Client: A binder for this site has to solve two problems at once: cover greasy side chains tucked beside cysteines and a proline, and satisfy a surrounding rim of lysines, arginines, glutamates and aspartates. The target is the delta subunit of 2-oxoglutarate ferredoxin oxidoreductase from Acidobacteriota, and the binder is a nanobody.
The target sequence is: MTGEDRKINEEALKRRKKPSKVHHRVHVYENLCKGCGICVAVCPTGTLQLVNNKYSVYGVVAKVDAEEYCIGCKTCEMRCPDFAIRIDEEETNE
The starting nanobody is: QVQLQESGGGLEQPGGSLRLSCATSGVLSSLDNMGWYRQAPGKQRELVATFYDIHSIYYADFVEGRFTISRDNAKNTVYLQMNGLRPEDTAVYYCHAIRIDYSYRKLYEYWGQGTQVTVSS

Computed backbone of the complex, before any changes:
Amino acid sequence: MTGEDRKINEEALKRRKKPSKVHHRVHVYENLCKGCGICVAVCPTGTLQLVNNKYSVYGVVAKVDAEEYCIGCKTCEMRCPDFAIRIDEEETNE
Amino acid sequence: QVQLQESGGGLEQPGGSLRLSCATSGVLSSLDNMGWYRQAPGKQRELVATFYDIHSIYYADFVEGRFTISRDNAKNTVYLQMNGLRPEDTAVYYCHAIRIDYSYRKLYEYWGQGTQVTVSS
């Protein structure tokens, strides 16, 4: 994991303030992910992190680190050039 | 390279208002994220508000409806209208932008120089 990757992760953590009231499922398909960090950088609530992954040819993948912060905006899904992310909405409830 | 320049900071009384502007040297609509951060002395920089796409805005919880982010694509300018100012809003406010080159999977992050906002107690 590069220094740029670490900076992206650090800035994402700073965006975590309050868990979302509505639960969303965030799925990362690691076999498609190339570890570019776009999804981590664009997520407004810091739901994702880059992590080392020895099974990836790129050595790094995105991971769902704090799913409770996801607001369901789907920006990460729409901007992933490798189509490796899917957001599903679930009602949490009560 | 994109350059960001903030203006509109100053000294205000509690409950007062300020409007911050961020002029960009490039085409505003070509940026992928655009918004505002702030940093008080001795604190970490924190997100205030951002466009996370052209139609969608995220506000930090501490904004509590007091601030409004807006943009004027023709003027390549983003604004932060700050109402109901409190002493804890005292900070340097930074304009922030991200541009993504999807072909090379590269992202570019840009920061302005900052504008000081001071709210007296």
How does the starting design meet that surface?

Consultant: Mostly with CDR2 and CDR3. In CDR3, the binder's Ile98 and Leu107 rest on the target's Ala41, Ile100 and Tyr102 cover Ile38, and Arg105 forms a salt bridge with Asp82. In CDR2, Tyr52 and Tyr58 lie against Pro44. All of this, structures and binding outcomes alike, is estimated by computation from predicted interfaces; nothing has been measured. Each design is compared with the reference, which is replaced only when a design is predicted to do better.

Client: Take the binder's CDR3 first. What does Ile100→Val/Leu107→Lys do?

Consultant: It is expected to be a far weaker binder. Ile100 sits on the target's Ile38 and Leu107 on Ala41, and with both mutations the model no longer settles on a dependable placement. A likely reason is that lysine brings a charge to a greasy contact, though the valine changes at the same time.

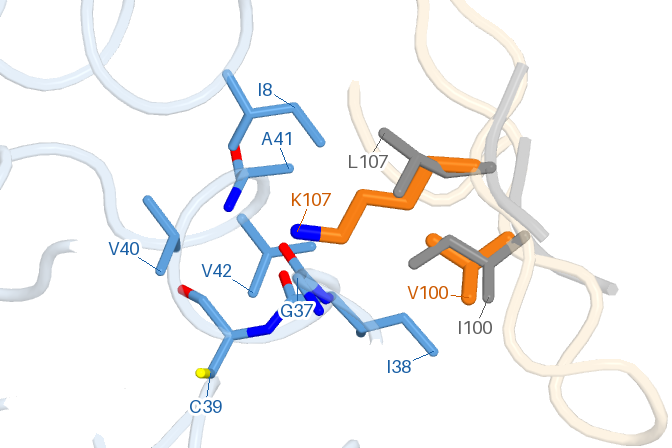
Binder mutations Leu107→Lys and Ile100→Val on the earlier design's pose, near target residues Ile38, Ala41 and Val42; old side chains are gray, new ones orange and target residues blue. Only one of the repeated predictions is pictured each time, with dashes for its possible hydrogen bonds; a bond that most other predictions lack is treated as absent in the text.

Client: What about Tyr52→Glu in CDR2 with Tyr102→His in CDR3?

Consultant: Predicted affinity is far lower. In the reference, the binder's Tyr52 packs against the target's Pro44, Ile71 and Cys73, and its backbone hydrogen-bonds to Arg79. Tyr102 covers Ile38 and Arg79. The mutated design has no trustworthy predicted pose, so its new contacts can't be read. Glutamate's charge probably suits the Pro44 and Ile71 surface poorly, but the histidine's share is unknown.

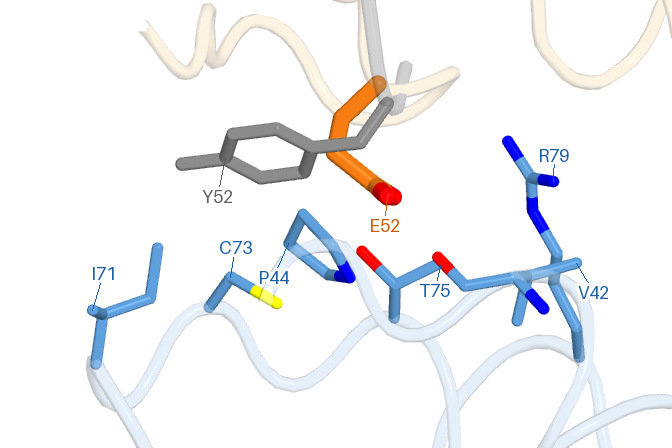
Binder mutation Tyr52→Glu on the earlier design's pose, near target residues Pro44, Ile71, Cys73 and Arg79.

Client: And His55→Asn in CDR2 with Leu107→Ile in CDR3?

Consultant: This design comes out far ahead in the prediction and becomes the reference, so both mutations are carried forward. Residue 55 has no steady target contact before or after. At 107, leucine touches only the target's Ala41, while isoleucine reaches Gly37, Ile38 and Ala41. That wider greasy contact is the likelier source of the gain, although the two mutations are not separated. One blemish appears: the binder's Glu109 now lies close to the target's Glu11, two like charges.

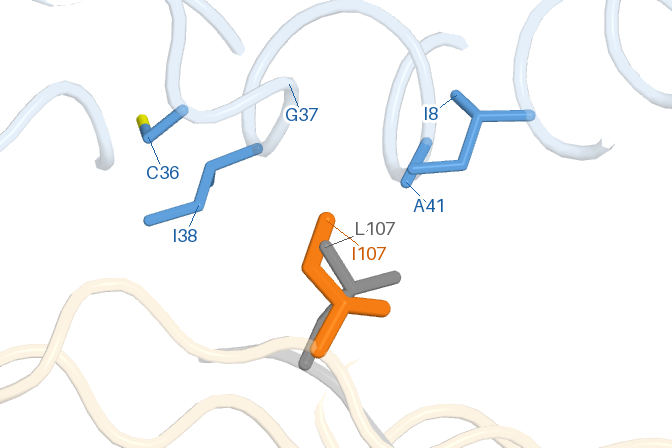
Binder mutation Leu107→Ile, near target residues Gly37, Ile38 and Ala41.

Client: Against that new reference, how does Tyr52→Glu/Arg105→Gln fare?

Consultant: Computed binding goes down sharply. Tyr52 still covers Pro44, Ile71 and Cys73 in the reference, and the binder's Arg105 packs on Cys36 and Pro81 while pairing with Asp82. No reliable pose emerges for the double mutant. Glutamine is neutral and cannot keep the salt bridge with Asp82, which may contribute alongside the misplaced charge at 52.

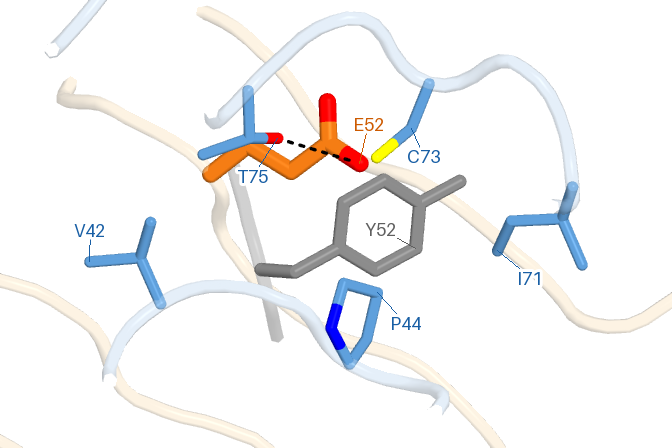
Binder mutation Tyr52→Glu, near target residues Pro44, Ile71 and Cys73.

Client: Suppose the side chains stay greasy: Ile98→Val/Ile100→Phe, both in CDR3?

Consultant: That is predicted to weaken binding by a large margin. The reference isoleucines rest on the target's Ala41 and Ile38 respectively. One mutation trims a side chain and the other swaps in a larger aromatic ring, and the model loses its confident placement. Size and shape may matter here as much as greasiness, but which change does the harm is unclear.

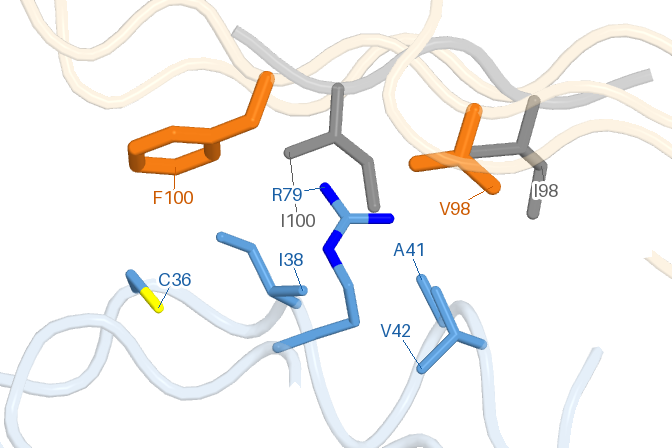
Binder mutations Ile100→Phe and Ile98→Val, near target residues Ile38 and Ala41.

Client: Tyr52→Phe only removes a hydroxyl. What if it comes with Tyr102→Asp?

Consultant: The pair is expected to be a much weaker binder, again without a dependable pose. Phenylalanine keeps the ring that faces the target's Pro44, Ile71 and Cys73, so the change there is mild. At 102, a ring lying on Ile38 and Arg79 gives way to a small, charged side chain. Losing that greasy cover over Ile38 is the more plausible problem, but the contacts cannot confirm it.

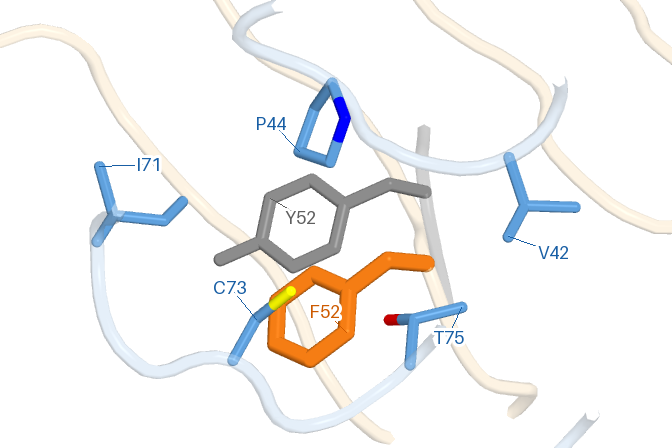
Binder mutation Tyr52→Phe, near target residues Pro44, Ile71 and Cys73.

Client: Next in CDR3, Ile100→Trp/Arg105→Pro?

Consultant: It falls far behind the reference in the prediction. Ile100 covers the target's Ile38, and Arg105 holds Asp82 through a salt bridge while packing on Cys36 and Pro81. The interface is not confidently placed once both change. Proline has no charge to offer Asp82, which is one probable cost; the much bulkier tryptophan may be another.

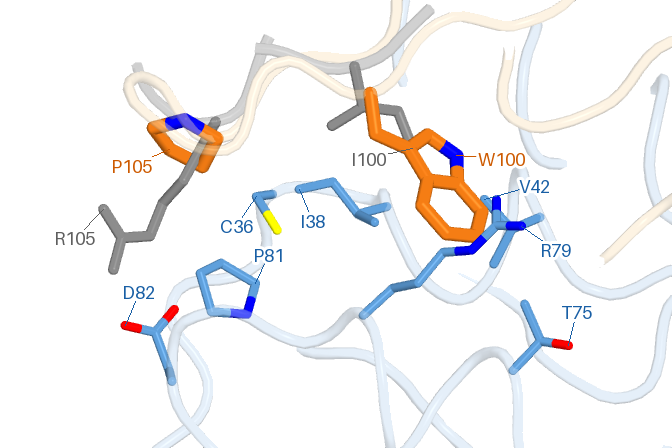
Binder mutations Arg105→Pro and Ile100→Trp on the earlier design's pose, near target residues Ile38, Pro81 and Asp82.

Client: Does Tyr52→Ser/Ile107→Thr do any better, with two small polar side chains?

Consultant: No, predicted affinity is far lower, though here the new contacts can be read. Ser52 keeps Cys73 but loses Pro44 and Ile71, while its backbone hydrogen-bonds to the target's Thr75 and Arg79. Thr107 keeps Ile38 and Ala41 but drops Gly37. Elsewhere, the binder's Glu46 loses its salt bridge with Lys17, Leu47 leaves Arg15, and Tyr58 trades Pro44 for Ile71 and Cys73. Extra backbone hydrogen bonding apparently does not repay the lost side-chain cover.

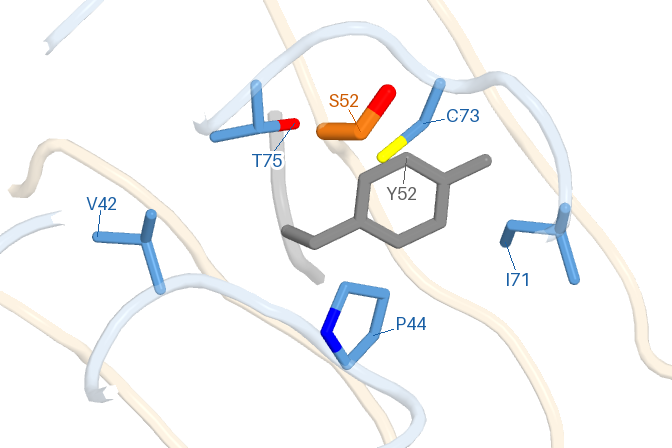
Binder mutation Tyr52→Ser, near target residues Pro44, Ile71, Cys73 and Thr75.

Client: And Tyr58→Phe in CDR2 with Ile98→Ser in CDR3?

Consultant: Computed binding drops heavily, and no firm pose is predicted. The binder's Tyr58 packs on the target's Pro44 and Thr45, and phenylalanine would keep the ring but not the hydroxyl. Ile98 rests on Ala41, where serine is smaller and polar. The serine looks the harsher swap for a greasy contact, but the pair does not isolate it.

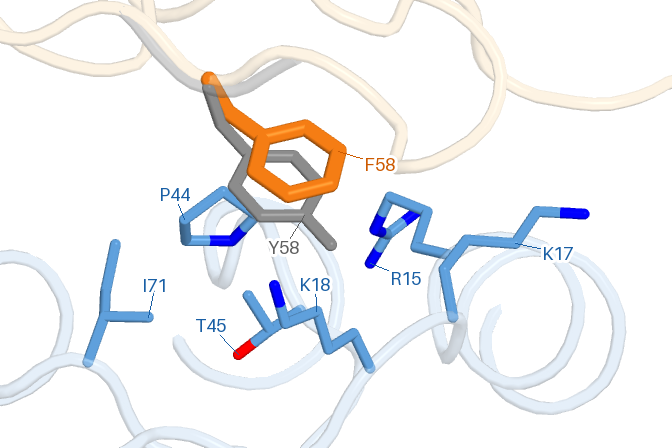
Binder mutation Tyr58→Phe on the earlier design's pose, near target residues Pro44, Thr45 and Ile71.

Client: Now Tyr52→Leu in CDR2 and Glu109→Gln in CDR3?

Consultant: This one is predicted to strengthen binding, by a plain margin, and becomes the new reference with both mutations kept. Leu52 still covers the target's Pro44 and Cys73 and keeps the backbone hydrogen bond to Arg79, though it gives up Ile71. Tyr58 picks up Ile71, Leu47 gains Pro44 and Tyr102 gains Pro81. There are losses too: Asp32 and Asn33 drop their hydrogen bonds to Arg79, and Asp61 leaves Lys18. Gln109 only grazes Ile8, but being neutral it removes the clash of like charges with Glu11, a reasonable part of the explanation.

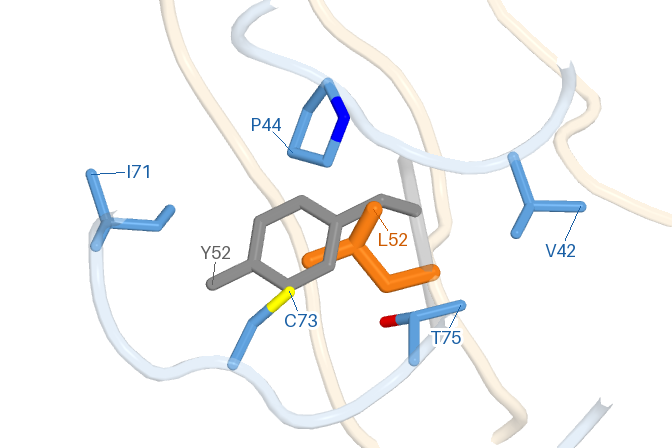
Binder mutation Tyr52→Leu, near target residues Pro44, Ile71 and Cys73.

Client: With leucine at 52 and glutamine at 109 in place, what does Arg105→Tyr/Lys106→Arg do?

Consultant: It is expected to be a weaker binder, though the drop is not among the largest. Tyr105 stays on the target's Cys36 and Pro81 but loses Lys34 and the salt bridge with Asp82. Position 106 matters little by contact: lysine just grazes Glu4, and arginine finds nothing steady. Leu47 also leaves Arg15. The missing charge pair is the likeliest cost, even though the change also removes Arg105's uncomfortable closeness to Lys34.

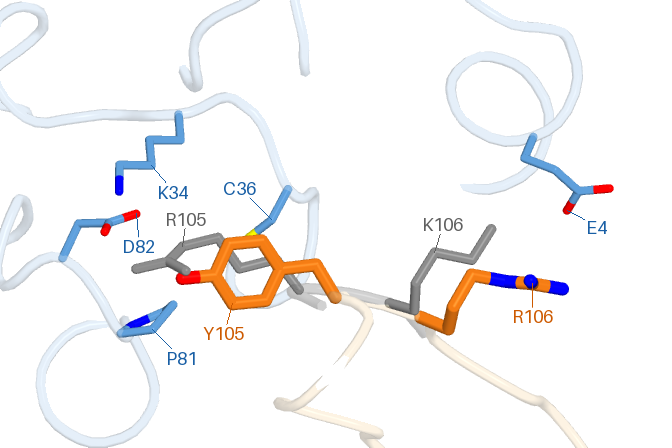
Binder mutations Arg105→Tyr and Lys106→Arg, near target residues Glu4, Lys34, Pro81 and Asp82.

Client: Ile100→Val/Ile107→Leu looks conservative. Is it tolerated?

Consultant: Not in the prediction, where it comes out far behind. Val100 still packs on the target's Ile38, and Leu107 keeps Ile38 and Ala41 but loses Gly37. Tyr102 also loses Pro81. Small losses of greasy contact point the right way, yet they hardly account for so large a drop.

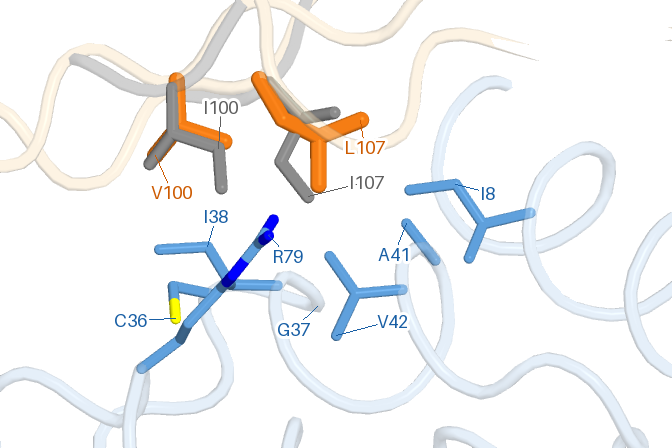
Binder mutations Ile107→Leu and Ile100→Val, near target residues Gly37, Ile38 and Ala41.

Client: What about Ile98→Val/Tyr102→His?

Consultant: Predicted affinity falls a long way, with no settled pose to inspect. Ile98 covers the target's Ala41, and Tyr102 now packs on Ile38 and Pro81. Histidine is smaller and more polar than tyrosine, so it probably covers that greasy pair less well; valine's part remains open.

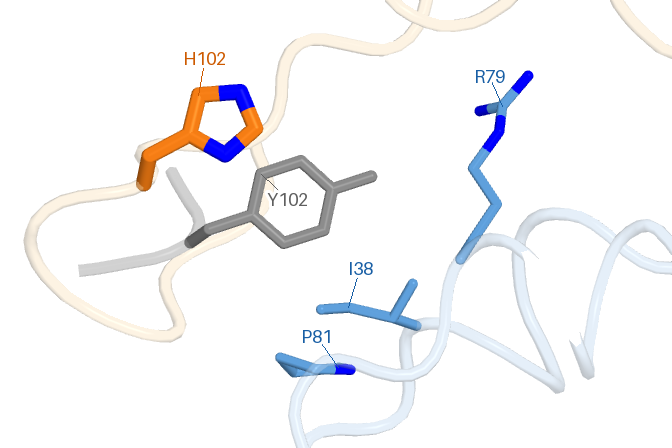
Binder mutation Tyr102→His on the earlier design's pose, near target residues Ile38, Arg79 and Pro81.

Client: Moving to CDR1, how does Asp32→Asn/Asn33→Gly compare?

Consultant: It is predicted to weaken binding greatly, and the placement becomes unreliable. In the reference, the binder's Asp32 forms a salt bridge with the target's Arg79, and Asn33's side chain hydrogen-bonds to the backbone of Val42 while packing on it. Asparagine lacks the charge for the first contact and glycine lacks a side chain for the second, so either loss could contribute.

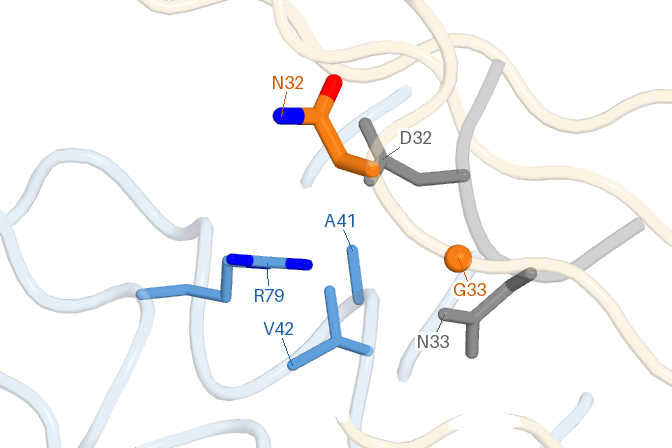
Binder mutations Asn33→Gly and Asp32→Asn, near target residues Ala41, Val42 and Arg79.

Client: Then Asn33→Leu with Leu52→Tyr, which restores the original residue at 52?

Consultant: The model expects a far weaker binder. Leu33 still packs on the target's Val42 but cannot make the side-chain hydrogen bond to its backbone. Tyr52 retains Pro44 and Cys73, but the backbone hydrogen bond to Arg79 is gone. Losing two polar contacts while keeping the greasy ones is a plausible cause, shared between the mutations.

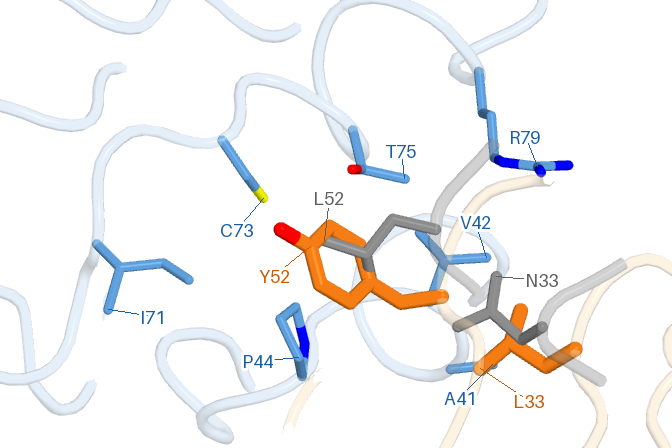
Binder mutations Leu52→Tyr and Asn33→Leu, near target residues Val42, Pro44, Cys73 and Arg79.

Client: And a larger ring in CDR2, Tyr58→Trp, alongside Tyr102→Lys in CDR3?

Consultant: Computed binding is far lower, and the pose is no longer dependable. Tyr58 covers the target's Pro44, Thr45 and Ile71, and Tyr102 covers Ile38 and Pro81. Lysine replaces a ring with a flexible charged chain on that greasy pair, a probable mismatch. Whether tryptophan also hurts cannot be told.

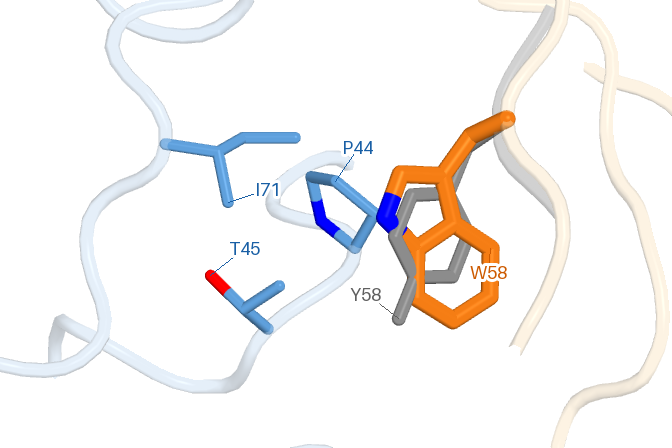
Binder mutation Tyr58→Trp on the earlier design's pose, near target residues Pro44, Thr45 and Ile71.

Client: What does Asp53→Val/Arg105→Trp change?

Consultant: The design trails the reference by a wide margin in the prediction. Val53 actually gains contact, packing on the target's Thr75 and Met78 where aspartate only brushes Met78 and Arg79. Trp105, however, keeps just Pro81, losing Lys34, Cys36 and the salt bridge with Asp82. The binder's Arg45 also loses its salt bridge with Glu11. Fewer opposite-charge pairs probably outweigh the new greasy contact.

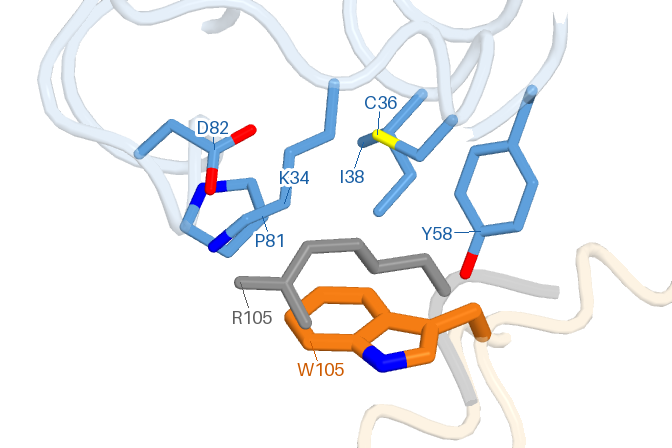
Binder mutation Arg105→Trp, near target residues Lys34, Cys36, Pro81 and Asp82.

Client: So which design stands as the best overall?

Consultant: The one carrying His55→Asn, Leu107→Ile, Tyr52→Leu and Glu109→Gln. It is predicted to bind far more strongly than the start, with a confidently modelled interface.
The final nanobody is: QVQLQESGGGLEQPGGSLRLSCATSGVLSSLDNMGWYRQAPGKQRELVATFLDINSIYYADFVEGRFTISRDNAKNTVYLQMNGLRPEDTAVYYCHAIRIDYSYRKIYQYWGQGTQVTVSS

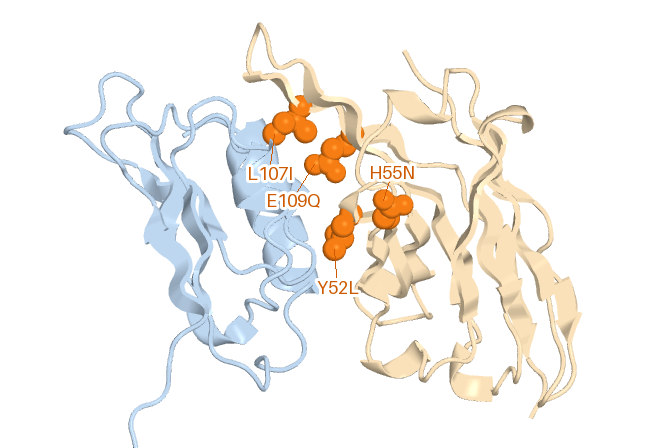
The whole final complex, with the target pale blue, the binder pale orange and the side chains that differ from the start as orange spheres.

Client: What does this target want from a binder?

Consultant: The predictions favor a greasy CDR3 core framed by well-placed charges. For the target's Ile38 and Ala41, they favor isoleucine at binder positions 98, 100 and 107. Every design that replaces one of these isoleucines does worse, even with valine or leucine, although always alongside a second mutation. Tyrosine at 102 suits Ile38 and Pro81; histidine, aspartate and lysine all appear in losing designs.

In CDR2, leucine at 52 is favored over the Pro44 and Cys73 surface, and tyrosine at 58 over Pro44, Thr45 and Ile71. At the rim, arginine at 105 pairs with Asp82, and none of its four replacements, all uncharged, is in a winning design. In CDR1, aspartate at 32 answers Arg79, and asparagine at 33 serves Val42's backbone.

What to avoid is charge on the greasy patch, lost salt bridges at the rim, and an acidic residue at 109 facing Glu11. Since mutations always come in pairs, these are preferences of whole designs, and the share of each single residue remains an inference.